# Designing a minibinder against a NUDIX domain-containing protein

The target is a NUDIX domain-containing protein from an Ignavibacteria bacterium.

Target sequence: MPEIVSKIAEVFIYRKNNEKIEYLLLKRSEDEVYPGIWSIAGGKIKANETAFQTAYREMREETGLNAIHFYAVDTVNVFYEVSDDMFHLTPVFLAETDDTDVVLSDEHTEFKWAEYEEAYEDIHWSAWKKNLKVIEKTLKNENLFRTLKRIDIQII

Starting binder, 88 residues: GLSREERLERILAAIAEGIARLGPKDPVDIVALQKFLHDAGKRNPDLAPQIKGLKRLVRIAKRNDWNAAQFAANLEPLAPELMREVGQ

Structure prediction before any mutation:
């Protein structure tokens, strides 16, 4: 039985722009694994951090943005990794920002704010597309949004 | 105005001074360094290669979770290399 691990936390970042929801996409630099793909923020969970602390720290370090609201999404990405024979469970978070000044780390070469249709088309992995579909539905439905699990930024 | 060399020297000094205000085991402020270098790059387009080298140092610091002492130790050999590039 392959071992089950959780080594990475990921966060979708959105803003509200004149009643439109826009998602932040980041283009991976050419010297990263999977160079040139459109991705979301995230990174390796540190031993002294919870998954949500990692997600927020990576958001700030990779984009320079602060969140005004931070949530856990009610989905987890699961994939089997051939190289280590493990099942990887990746928790997914959602951040609203009202900052306008993206400052990329050297891990990414470009960014863009995209509405759902463009973001869905352009993000690389099918798991991310599935996550984004759930997120868009949740953000557009007040009853679903009310049940979204909010994480207090002060404890991060 | 100031020459390329003088502007790079001031950028390097500002980073070193910021790091020196920390205790040696204190974490470096990655977000602050990235924003400083972003602004420095905008103000100094003719120093783009040197700013890129400094941004790479910050990326390595982030990846390896460096404290202030570790950052300073790696900045020390890089700074004169960048200064020599400008002098060429």
């Amino acid at each position: 039985m392959p071992e089950i691990v959780s080594k990475i936390a990921e966060v979708f970042i959105y803003r509200k722009n004149n009643e439109k929801i826009e998602y932040l996409l980041l283009k991976r630099s050419e010297d990263e694994v999977y160079p040139g793909i459109w991705s979301i923020a995230g990174g390796k969970i540190k031993a002294n951090e919870t998954a949500f602390q990692t997600a927020y720290r990576e958001m700030r370090e990779e984009t320079g943005l602060n969140a005004i609201h931070f949530y856990a999404v009610d989905t987890v990405n699961v994939f089997y990794e051939v190289s280590d024979d493990m099942f990887h469970l990746t928790p997914v978070f959602l951040a609203e920002t009202d900052d306008t000044d993206v400052v990329l780390s050297d891990e990414h070469t470009e960014f863009k704010w995209a509405e759902y249709e463009e973001a869905y088309e352009d993000i690389h992995w099918s798991a991310w597309k599935k996550n984004l579909k759930v997120i868009e539905k949740t953000l557009k439905n007040e009853n679903l949004f009310r049940t979204l699990k909010r994480i207090d930024i002060q404890i991060i | 105005g100031l020459s390329r060399e003088e502007r790079l020297e001031r950028i390097l000094a500002a980073i070193a001074e910021g790091i020196a205000r920390l205790g040696p085991k204190d974490p470096v402020d990655i977000v602050a360094l990235q924003k400083f270098l972003h602004d420095a790059g905008k103000r100094n387009p003719d120093l783009a290669p040197q700013i890129k080298g400094l941004k790479r140092l910050v990326r390595i610091a982030k990846r390896n979770d460096w404290n202030a002492a570790q950052f300073a130790a790696n900045l020390e050999p890089l700074a004169p290399e960048l200064m020599r590039e400008v002098g060429q």

The structures and binding effects described here all come from computed predictions, not laboratory measurements, and real binding may differ.

## 1. Q to M at position 50

Q50 sits on the binder's helix 3 and has no steady contact with the target. The edit swaps a polar side chain for a flexible, hydrophobic one of similar length.

Probably, Q to M at position 50 leaves the binder binding the target just as tightly. M50 finds no steady contact either, which likely explains why so little changes. The parent sequence keeps Q50.

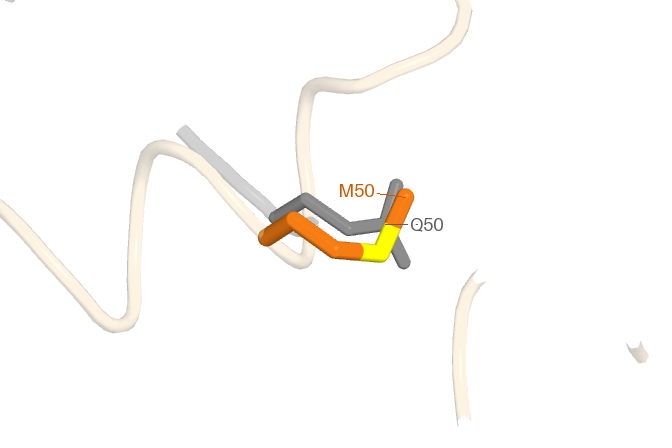
Close-up of Q to M at position 50, with the old side chain in gray and the new one in orange; no target residue (blue) is close enough to be drawn. Dashes in these pictures mark polar contacts in a single prediction; the discussion ignores those that don't recur across predictions.

## 2. Edits at positions 30, 38, 56 and 59

This variant combines I to F at position 30, H to M at position 38, R to Y at position 56 and R to L at position 59. The first two sit on helix 2, where I30 rests against the target's E61 and H38 against its V103. The other two are on helix 3. R56 makes only light contact with the target's D106, while R59 forms salt bridges with D31, E32 and D106 and also lies against D106 and E107.

The predicted effect of the four edits on binding is negative. The model gives no reliable placement for the new side chains, so their contacts can't be read. A likely contributor is the loss of positive charge at 56 and 59, opposite acidic target residues, but the edits came together and can't be ranked. The parent sequence stands.

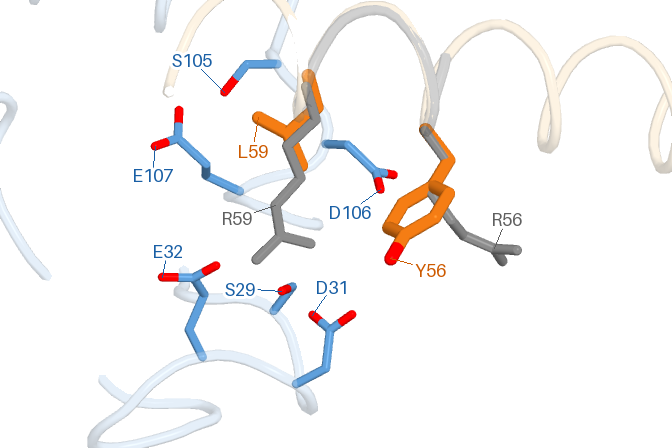
Close-up of R to L at position 59 and R to Y at position 56, laid onto the earlier design's pose, with the target's S29, D31, E32, S105, D106 and E107.

## 3. K to I at position 62

K62, on helix 3, forms salt bridges with the target's E58, E61 and E107 and lies along E61. It also sits near the target's R57, a like charge. The edit replaces this lysine with a branched hydrophobic residue.

K to I at position 62, applied to this binder, is predicted to yield a looser binder of the target. I62 can't be placed with confidence, but the chemistry offers a probable reason: isoleucine has no charge to pair with three glutamates. The parent sequence keeps K62.

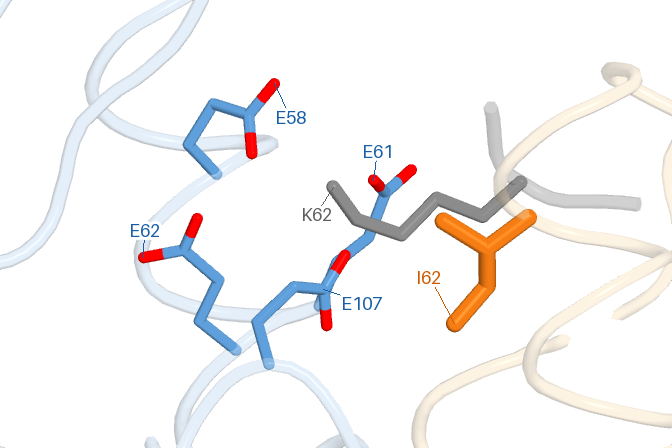
Close-up of K to I at position 62, with the target's E58, E61, E62 and E107.

## 4. I to L at position 30

The parent sequence still has I30 on helix 2, resting against the target's E61. Leucine has the same size and the same hydrophobic character, but its branch sits one carbon further out.

Following I to L at position 30, this binder is predicted to bind the target more strongly. L30 itself touches E61 only lightly. Elsewhere, the binder's K35 now also lies against the target's V103, which may be part of the gain, though the contacts don't settle it. L30 joins the parent sequence.

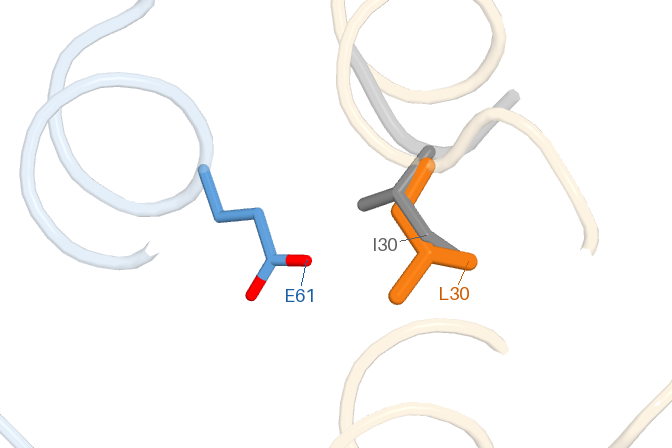
Close-up of I to L at position 30, with the target's E61.

## 5. Q to N at position 34

Q34, on helix 2, hydrogen-bonds to the backbone of the target's E61 and rests against S105. Asparagine carries the same amide group on a side chain one carbon shorter.

The Q to N variant at position 34 should, by prediction, bind the target more tightly than the parent sequence. N34 gives up the bond to E61 and hydrogen-bonds to the backbone of the target's L104 instead. On helix 3, the binder's K52 gains a salt bridge with D106. The shorter amide probably suits this loop better, with the new salt bridge perhaps helping. N34 is carried forward.

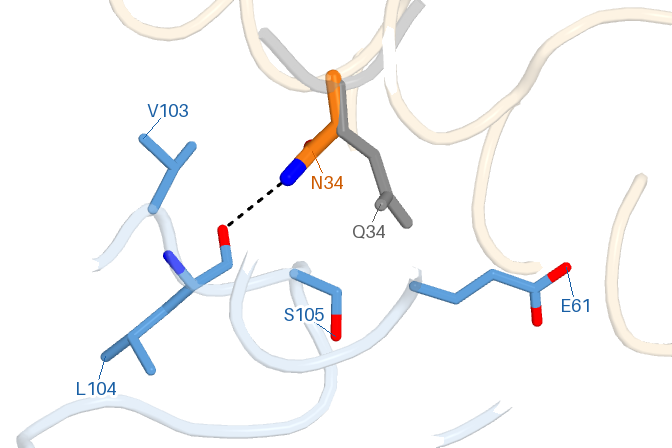
Close-up of Q to N at position 34, with the target's E61, V103, L104 and S105.

## 6. V to A at position 86

V86 lies on helix 4, near the end of the chain, and has no steady contact with the target. Alanine trims the side chain but keeps it hydrophobic.

Variant V to A at position 86, scored against the target: no change in predicted affinity. A86 makes no steady contact. The binder's D65 no longer lies against the target's K46, a small loss that seems to cost little. The likely reason for the flat result is that position 86 is away from the interface. The parent sequence keeps V86.

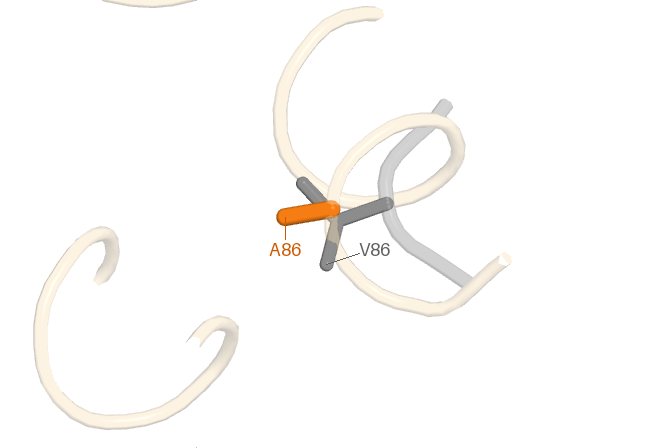
Close-up of V to A at position 86; no target residue is close enough to be drawn.

## 7. Edits at positions 35, 56, 62 and 63

Here K to E at position 35 comes with R to M at position 56, K to R at position 62 and R to E at position 63. On helix 2, K35 hydrogen-bonds to the backbone of the target's G64 and lies against G64 and V103. The others are on helix 3. R56 now forms salt bridges with D31 and D106, K62 with E58, E61, E62 and E107, and R63 brushes E32.

Probably, this set of edits leaves the binder binding the target far less tightly. The new side chains have no trustworthy positions. Three of the four edits remove or reverse a positive charge, and that likely hurts beside so many target acids. K to R at 62 keeps its charge, and its own effect is hidden within the group. The parent sequence is unchanged.

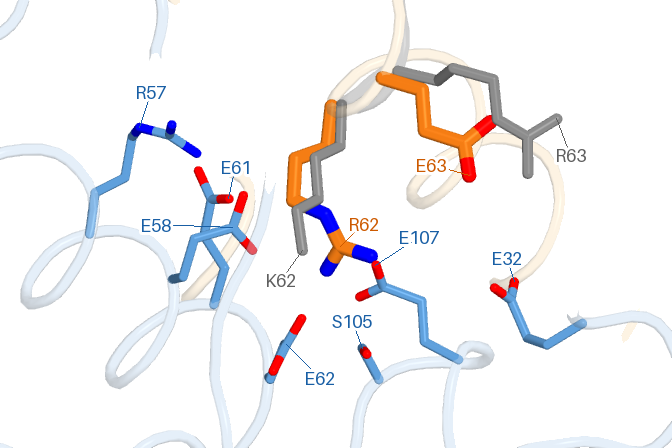
Close-up of K to R at position 62 and R to E at position 63, laid onto the earlier design's pose, with the target's E32, R57, E58, E61, E62, S105 and E107.

## 8. Edits at positions 30, 52, 59 and 62

This variant joins L to K at position 30, K to H at position 52, R to E at position 59 and K to N at position 62. L30 touches the target's E61 lightly. K52 pairs with D106, and K62 with E58, E61, E62 and E107. R59 pairs with D31, E32 and D106, and also hydrogen-bonds to the backbone of D106.

The predicted effect of the combination on binding is strongly negative. No dependable contacts can be read for the new residues. The probable problem is charge, since R to E at 59 puts an acid among acids and asparagine at 62 can't form salt bridges. The share of each edit remains unknown, and the parent sequence stays as it was.

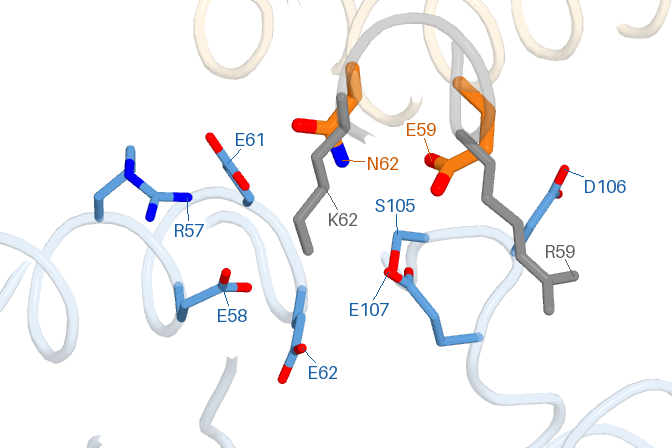
Close-up of R to E at position 59 and K to N at position 62, with the target's R57, E58, E61, E62, S105, D106 and E107.

## 9. R to Q at position 59

This variant changes R59 alone. The arginine forms salt bridges with the target's D31, E32 and D106, hydrogen-bonds to the backbone of D106, and lies against E32, D106 and E107. Glutamine is polar but uncharged, and shorter.

R to Q at position 59, applied to this binder, is predicted to yield a looser binder of the target. Q59 still rests against D106 and E107, but the salt bridges and the backbone hydrogen bond are gone. Polarity alone is probably no substitute for positive charge here. The parent sequence keeps R59.

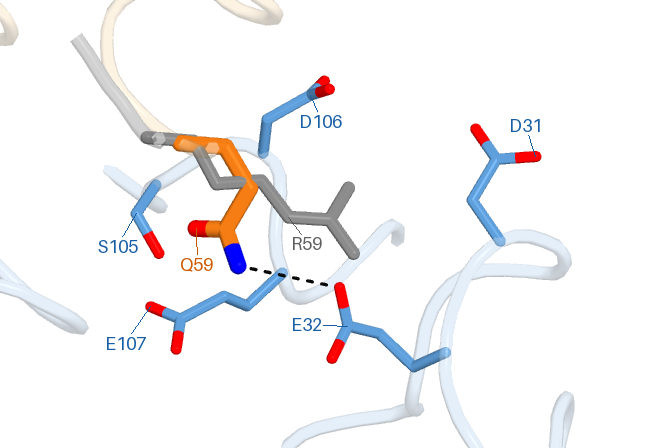
Close-up of R to Q at position 59, with the target's D31, E32, S105, D106 and E107.

## 10. Edits at positions 30 and 39

L to I at position 30 restores the starting residue, and D to A at position 39 comes with it. Both positions are on helix 2. L30 touches the target's E61 lightly, while D39 has no steady contact with the target.

Following these two edits, this binder is predicted to bind the target much more strongly. I30 lies firmly against E61 again, and A39 touches nothing on the target. The contacts don't explain so large a gain, nor do they show which edit matters more. Both are carried forward.

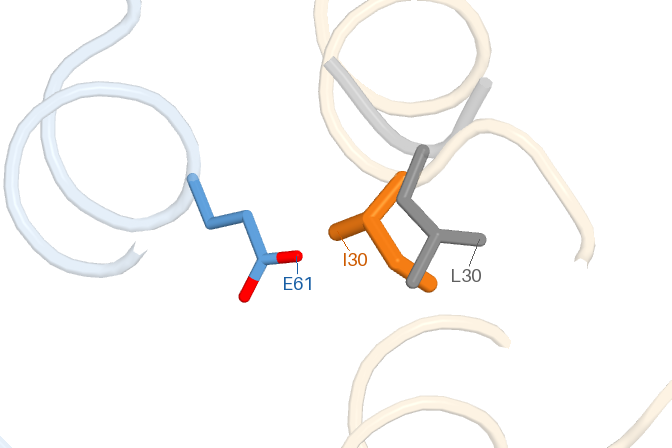
Close-up of L to I at position 30, with the target's E61.

## 11. Edits at positions 35, 55, 56 and 59

This set is K to A at position 35, K to L at position 55, R to Q at position 56 and R to K at position 59. K35 hydrogen-bonds to the backbone of the target's G64 and lies against G64 and V103. K55 grazes L104 and D106, R56 pairs with D31 and D106, and R59 pairs with D31, E32 and D106.

The variant with these four edits should, by prediction, bind the target far less tightly than the parent sequence. Its new contacts are too uncertain to describe. Three positive charges disappear, which is the likeliest common cause. R to K at 59 keeps the charge, so this trial can't say whether lysine would serve there. The parent sequence stands.

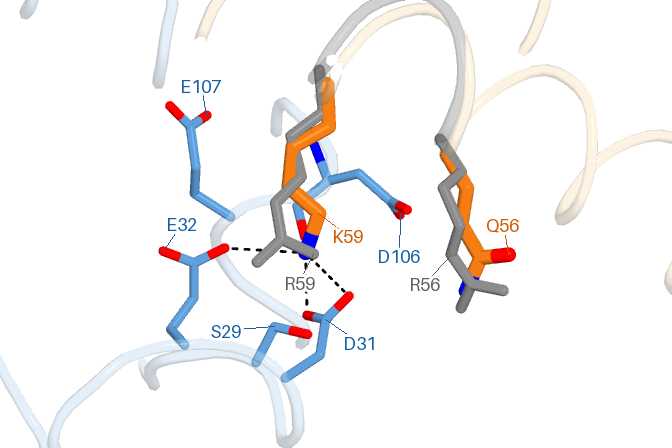
Close-up of R to K at position 59 and R to Q at position 56, with the target's S29, D31, E32, D106 and E107.

## 12. K to R at position 55

K55, on helix 3, only grazes the target's L104 and D106. Arginine keeps the positive charge and offers more hydrogen-bonding groups.

Variant K to R at position 55, scored against the target: no change in predicted affinity. Yet R55 makes more contacts, with a salt bridge to D106 and a hydrogen bond to the backbone of S105. Perhaps the extra pairing adds little because D106 is already met by other positive binder residues. The parent sequence keeps K55.

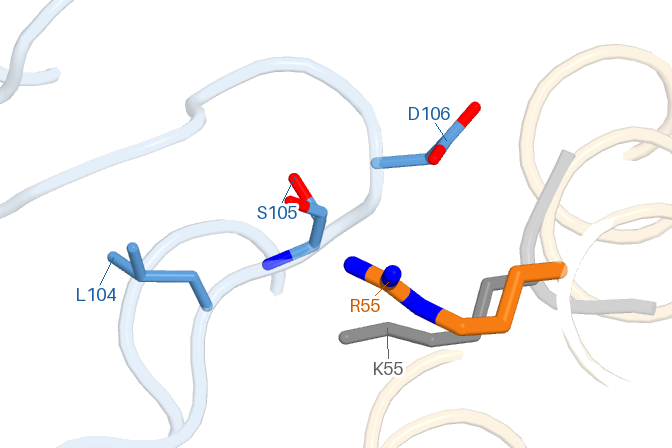
Close-up of K to R at position 55, with the target's L104, S105 and D106.

## 13. Q to M at position 50, on a changed parent

The first edit returns, but the parent sequence now carries N34 and A39. Q50 still has no steady contact with the target.

Probably, Q to M at position 50 leaves the binder binding the target just as tightly. M50 again stays clear of the target, so the side chain likely has little direct say in binding. Q50 remains.

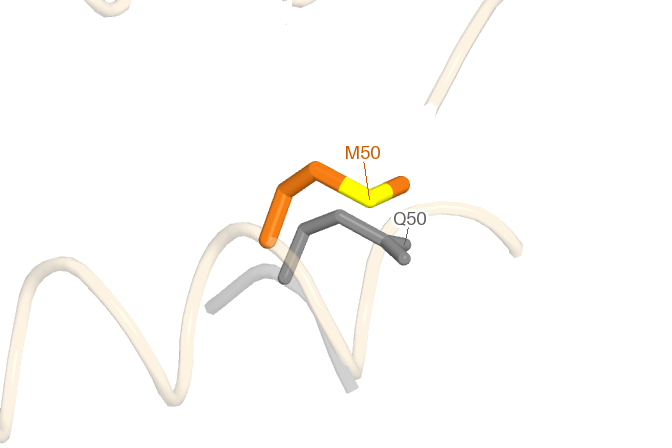
Close-up of Q to M at position 50 in the later parent sequence; no target residue is close enough to be drawn.

## 14. Edits at positions 2, 12, 63 and 77

L to P at position 2, L to T at position 12, R to K at position 63 and P to R at position 77 are made together. Only R63, on helix 3, meets the target, through a salt bridge with E32. L2 is in a loop, L12 on helix 1 and P77 on helix 4.

The predicted effect of the four edits on binding is positive. K63 keeps the salt bridge with E32, as its matching charge allows, and the other three new residues make no steady contact. The contacts therefore don't explain the gain, and no single edit can claim it. All four join the parent sequence.

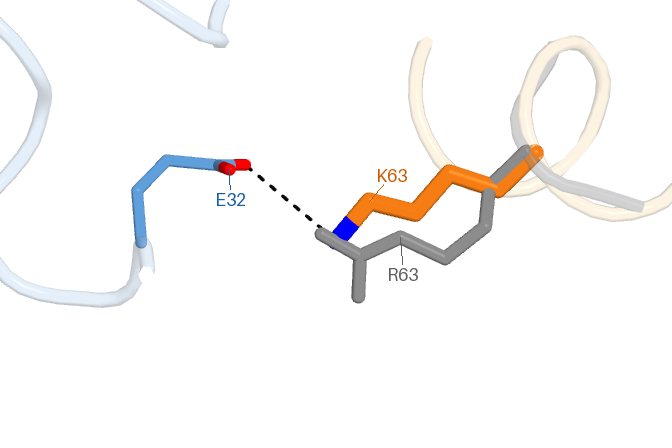
Close-up of R to K at position 63, with the target's E32.

## 15. Edits at positions 30, 52, 56 and 59

This variant takes I to R at position 30, K to E at position 52, R to P at position 56 and R to Q at position 59. I30 rests against the target's E61, K52 pairs with D106, and R56 lightly touches D31 and D106. R59 pairs with D31, E32 and D106, and hydrogen-bonds to the backbone of D31 and D106.

The four edits, applied to this binder, are predicted to yield a much looser binder of the target. The new side chains can't be placed reliably. Helix 3 loses three positive charges facing acids and gains a negative one, probably a large part of the damage. The parent sequence stays.

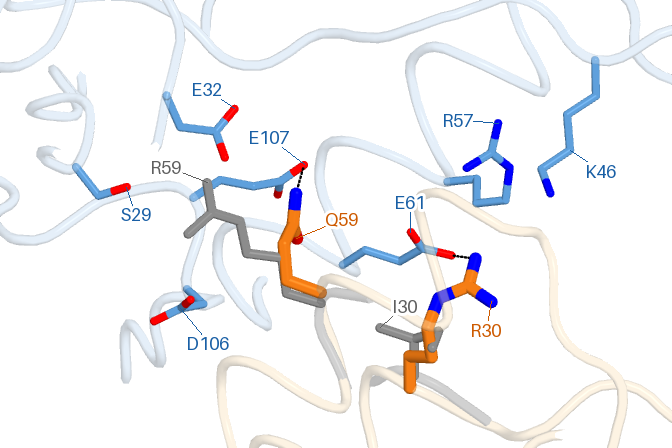
Close-up of R to Q at position 59 and I to R at position 30, with the target's S29, E32, K46, R57, E61, D106 and E107.

## 16. Edits at positions 22, 34, 56 and 63

L to A at position 22, N to Q at position 34, R to K at position 56 and K to R at position 63 make up this variant. L22 is in a loop, away from the target. N34 rests against the target's S105, R56 lightly touches D31 and D106, and K63 pairs with E32.

Following these edits, this binder is predicted to bind the target far more weakly. Q34 regains the hydrogen bond to the backbone of E61, K56 pairs with D31, and R63 still pairs with E32. Elsewhere, R59 loses its hydrogen bond to the D31 backbone and its contact with E32, and K62 loses its salt bridge with E62. Those losses may contribute, but they don't clearly account for so large a drop. The parent sequence is kept.

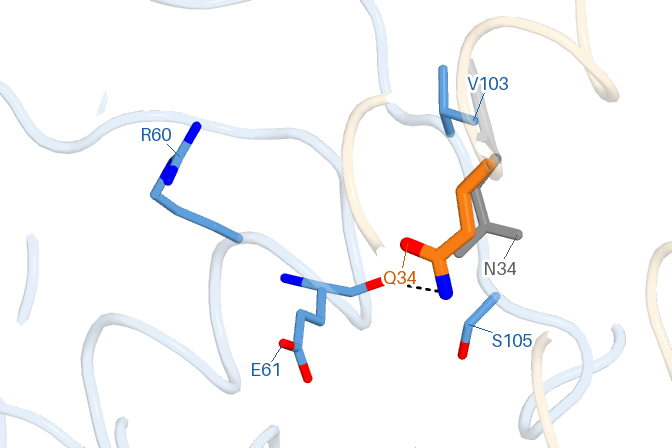
Close-up of N to Q at position 34, with the target's R60, E61, V103 and S105.

## The final design

The best predicted binder is the parent sequence after trial 14. It differs from the start by L2P, L12T, Q34N, D39A, R63K and P77R, and its predicted binding is far stronger.

Final binder: GPSREERLERITAAIAEGIARLGPKDPVDIVALNKFLHAAGKRNPDLAPQIKGLKRLVRIAKKNDWNAAQFAANLERLAPELMREVGQ

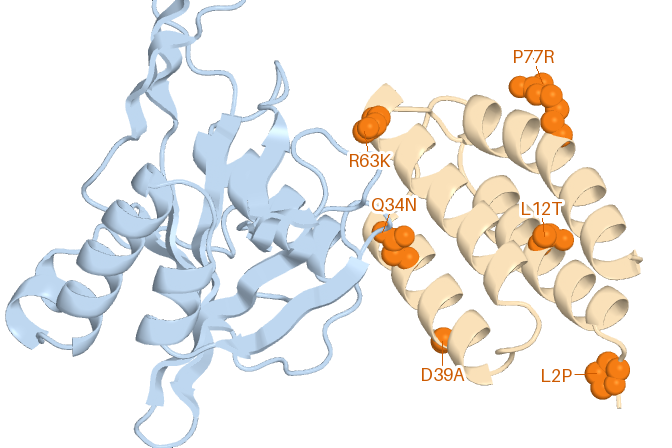
The whole final complex, with the target in pale blue, the binder in pale orange and the side chains that differ from the start as orange spheres.

## What this target wants from a binder

The predictions favor positive charge along helix 3, facing the target's acids. The clearest cases are R59, which meets D31, E32 and D106, and K62, which meets E58, E61, E62 and E107. Changing either one alone to an uncharged residue weakens predicted binding. K52, R56 and K63 also face acids, and the variants that removed charge there did worse, but always alongside other edits. At 63, arginine and lysine both pair with E32. At 55, arginine does as well as lysine despite its extra contacts.

Helix 2 asks for something different. Position 30 favors a medium-sized aliphatic residue, I or L, against E61, though the choice between them is unsettled. Position 34 favors the short amide of asparagine near S105. K35 reaches the G64 backbone and V103, and the variants that lost it did badly, again in company. V31, against R60 and E61, and D65, paired with K46, were never changed, so their importance is untested.

What to avoid, above all, is neutral or acidic side chains at 59 and 62. Positions 50 and 86 tolerate the single edits tried. Residues away from the target can still matter, as the unexplained gains with D39A and with the edits at 2, 12, 63 and 77 suggest.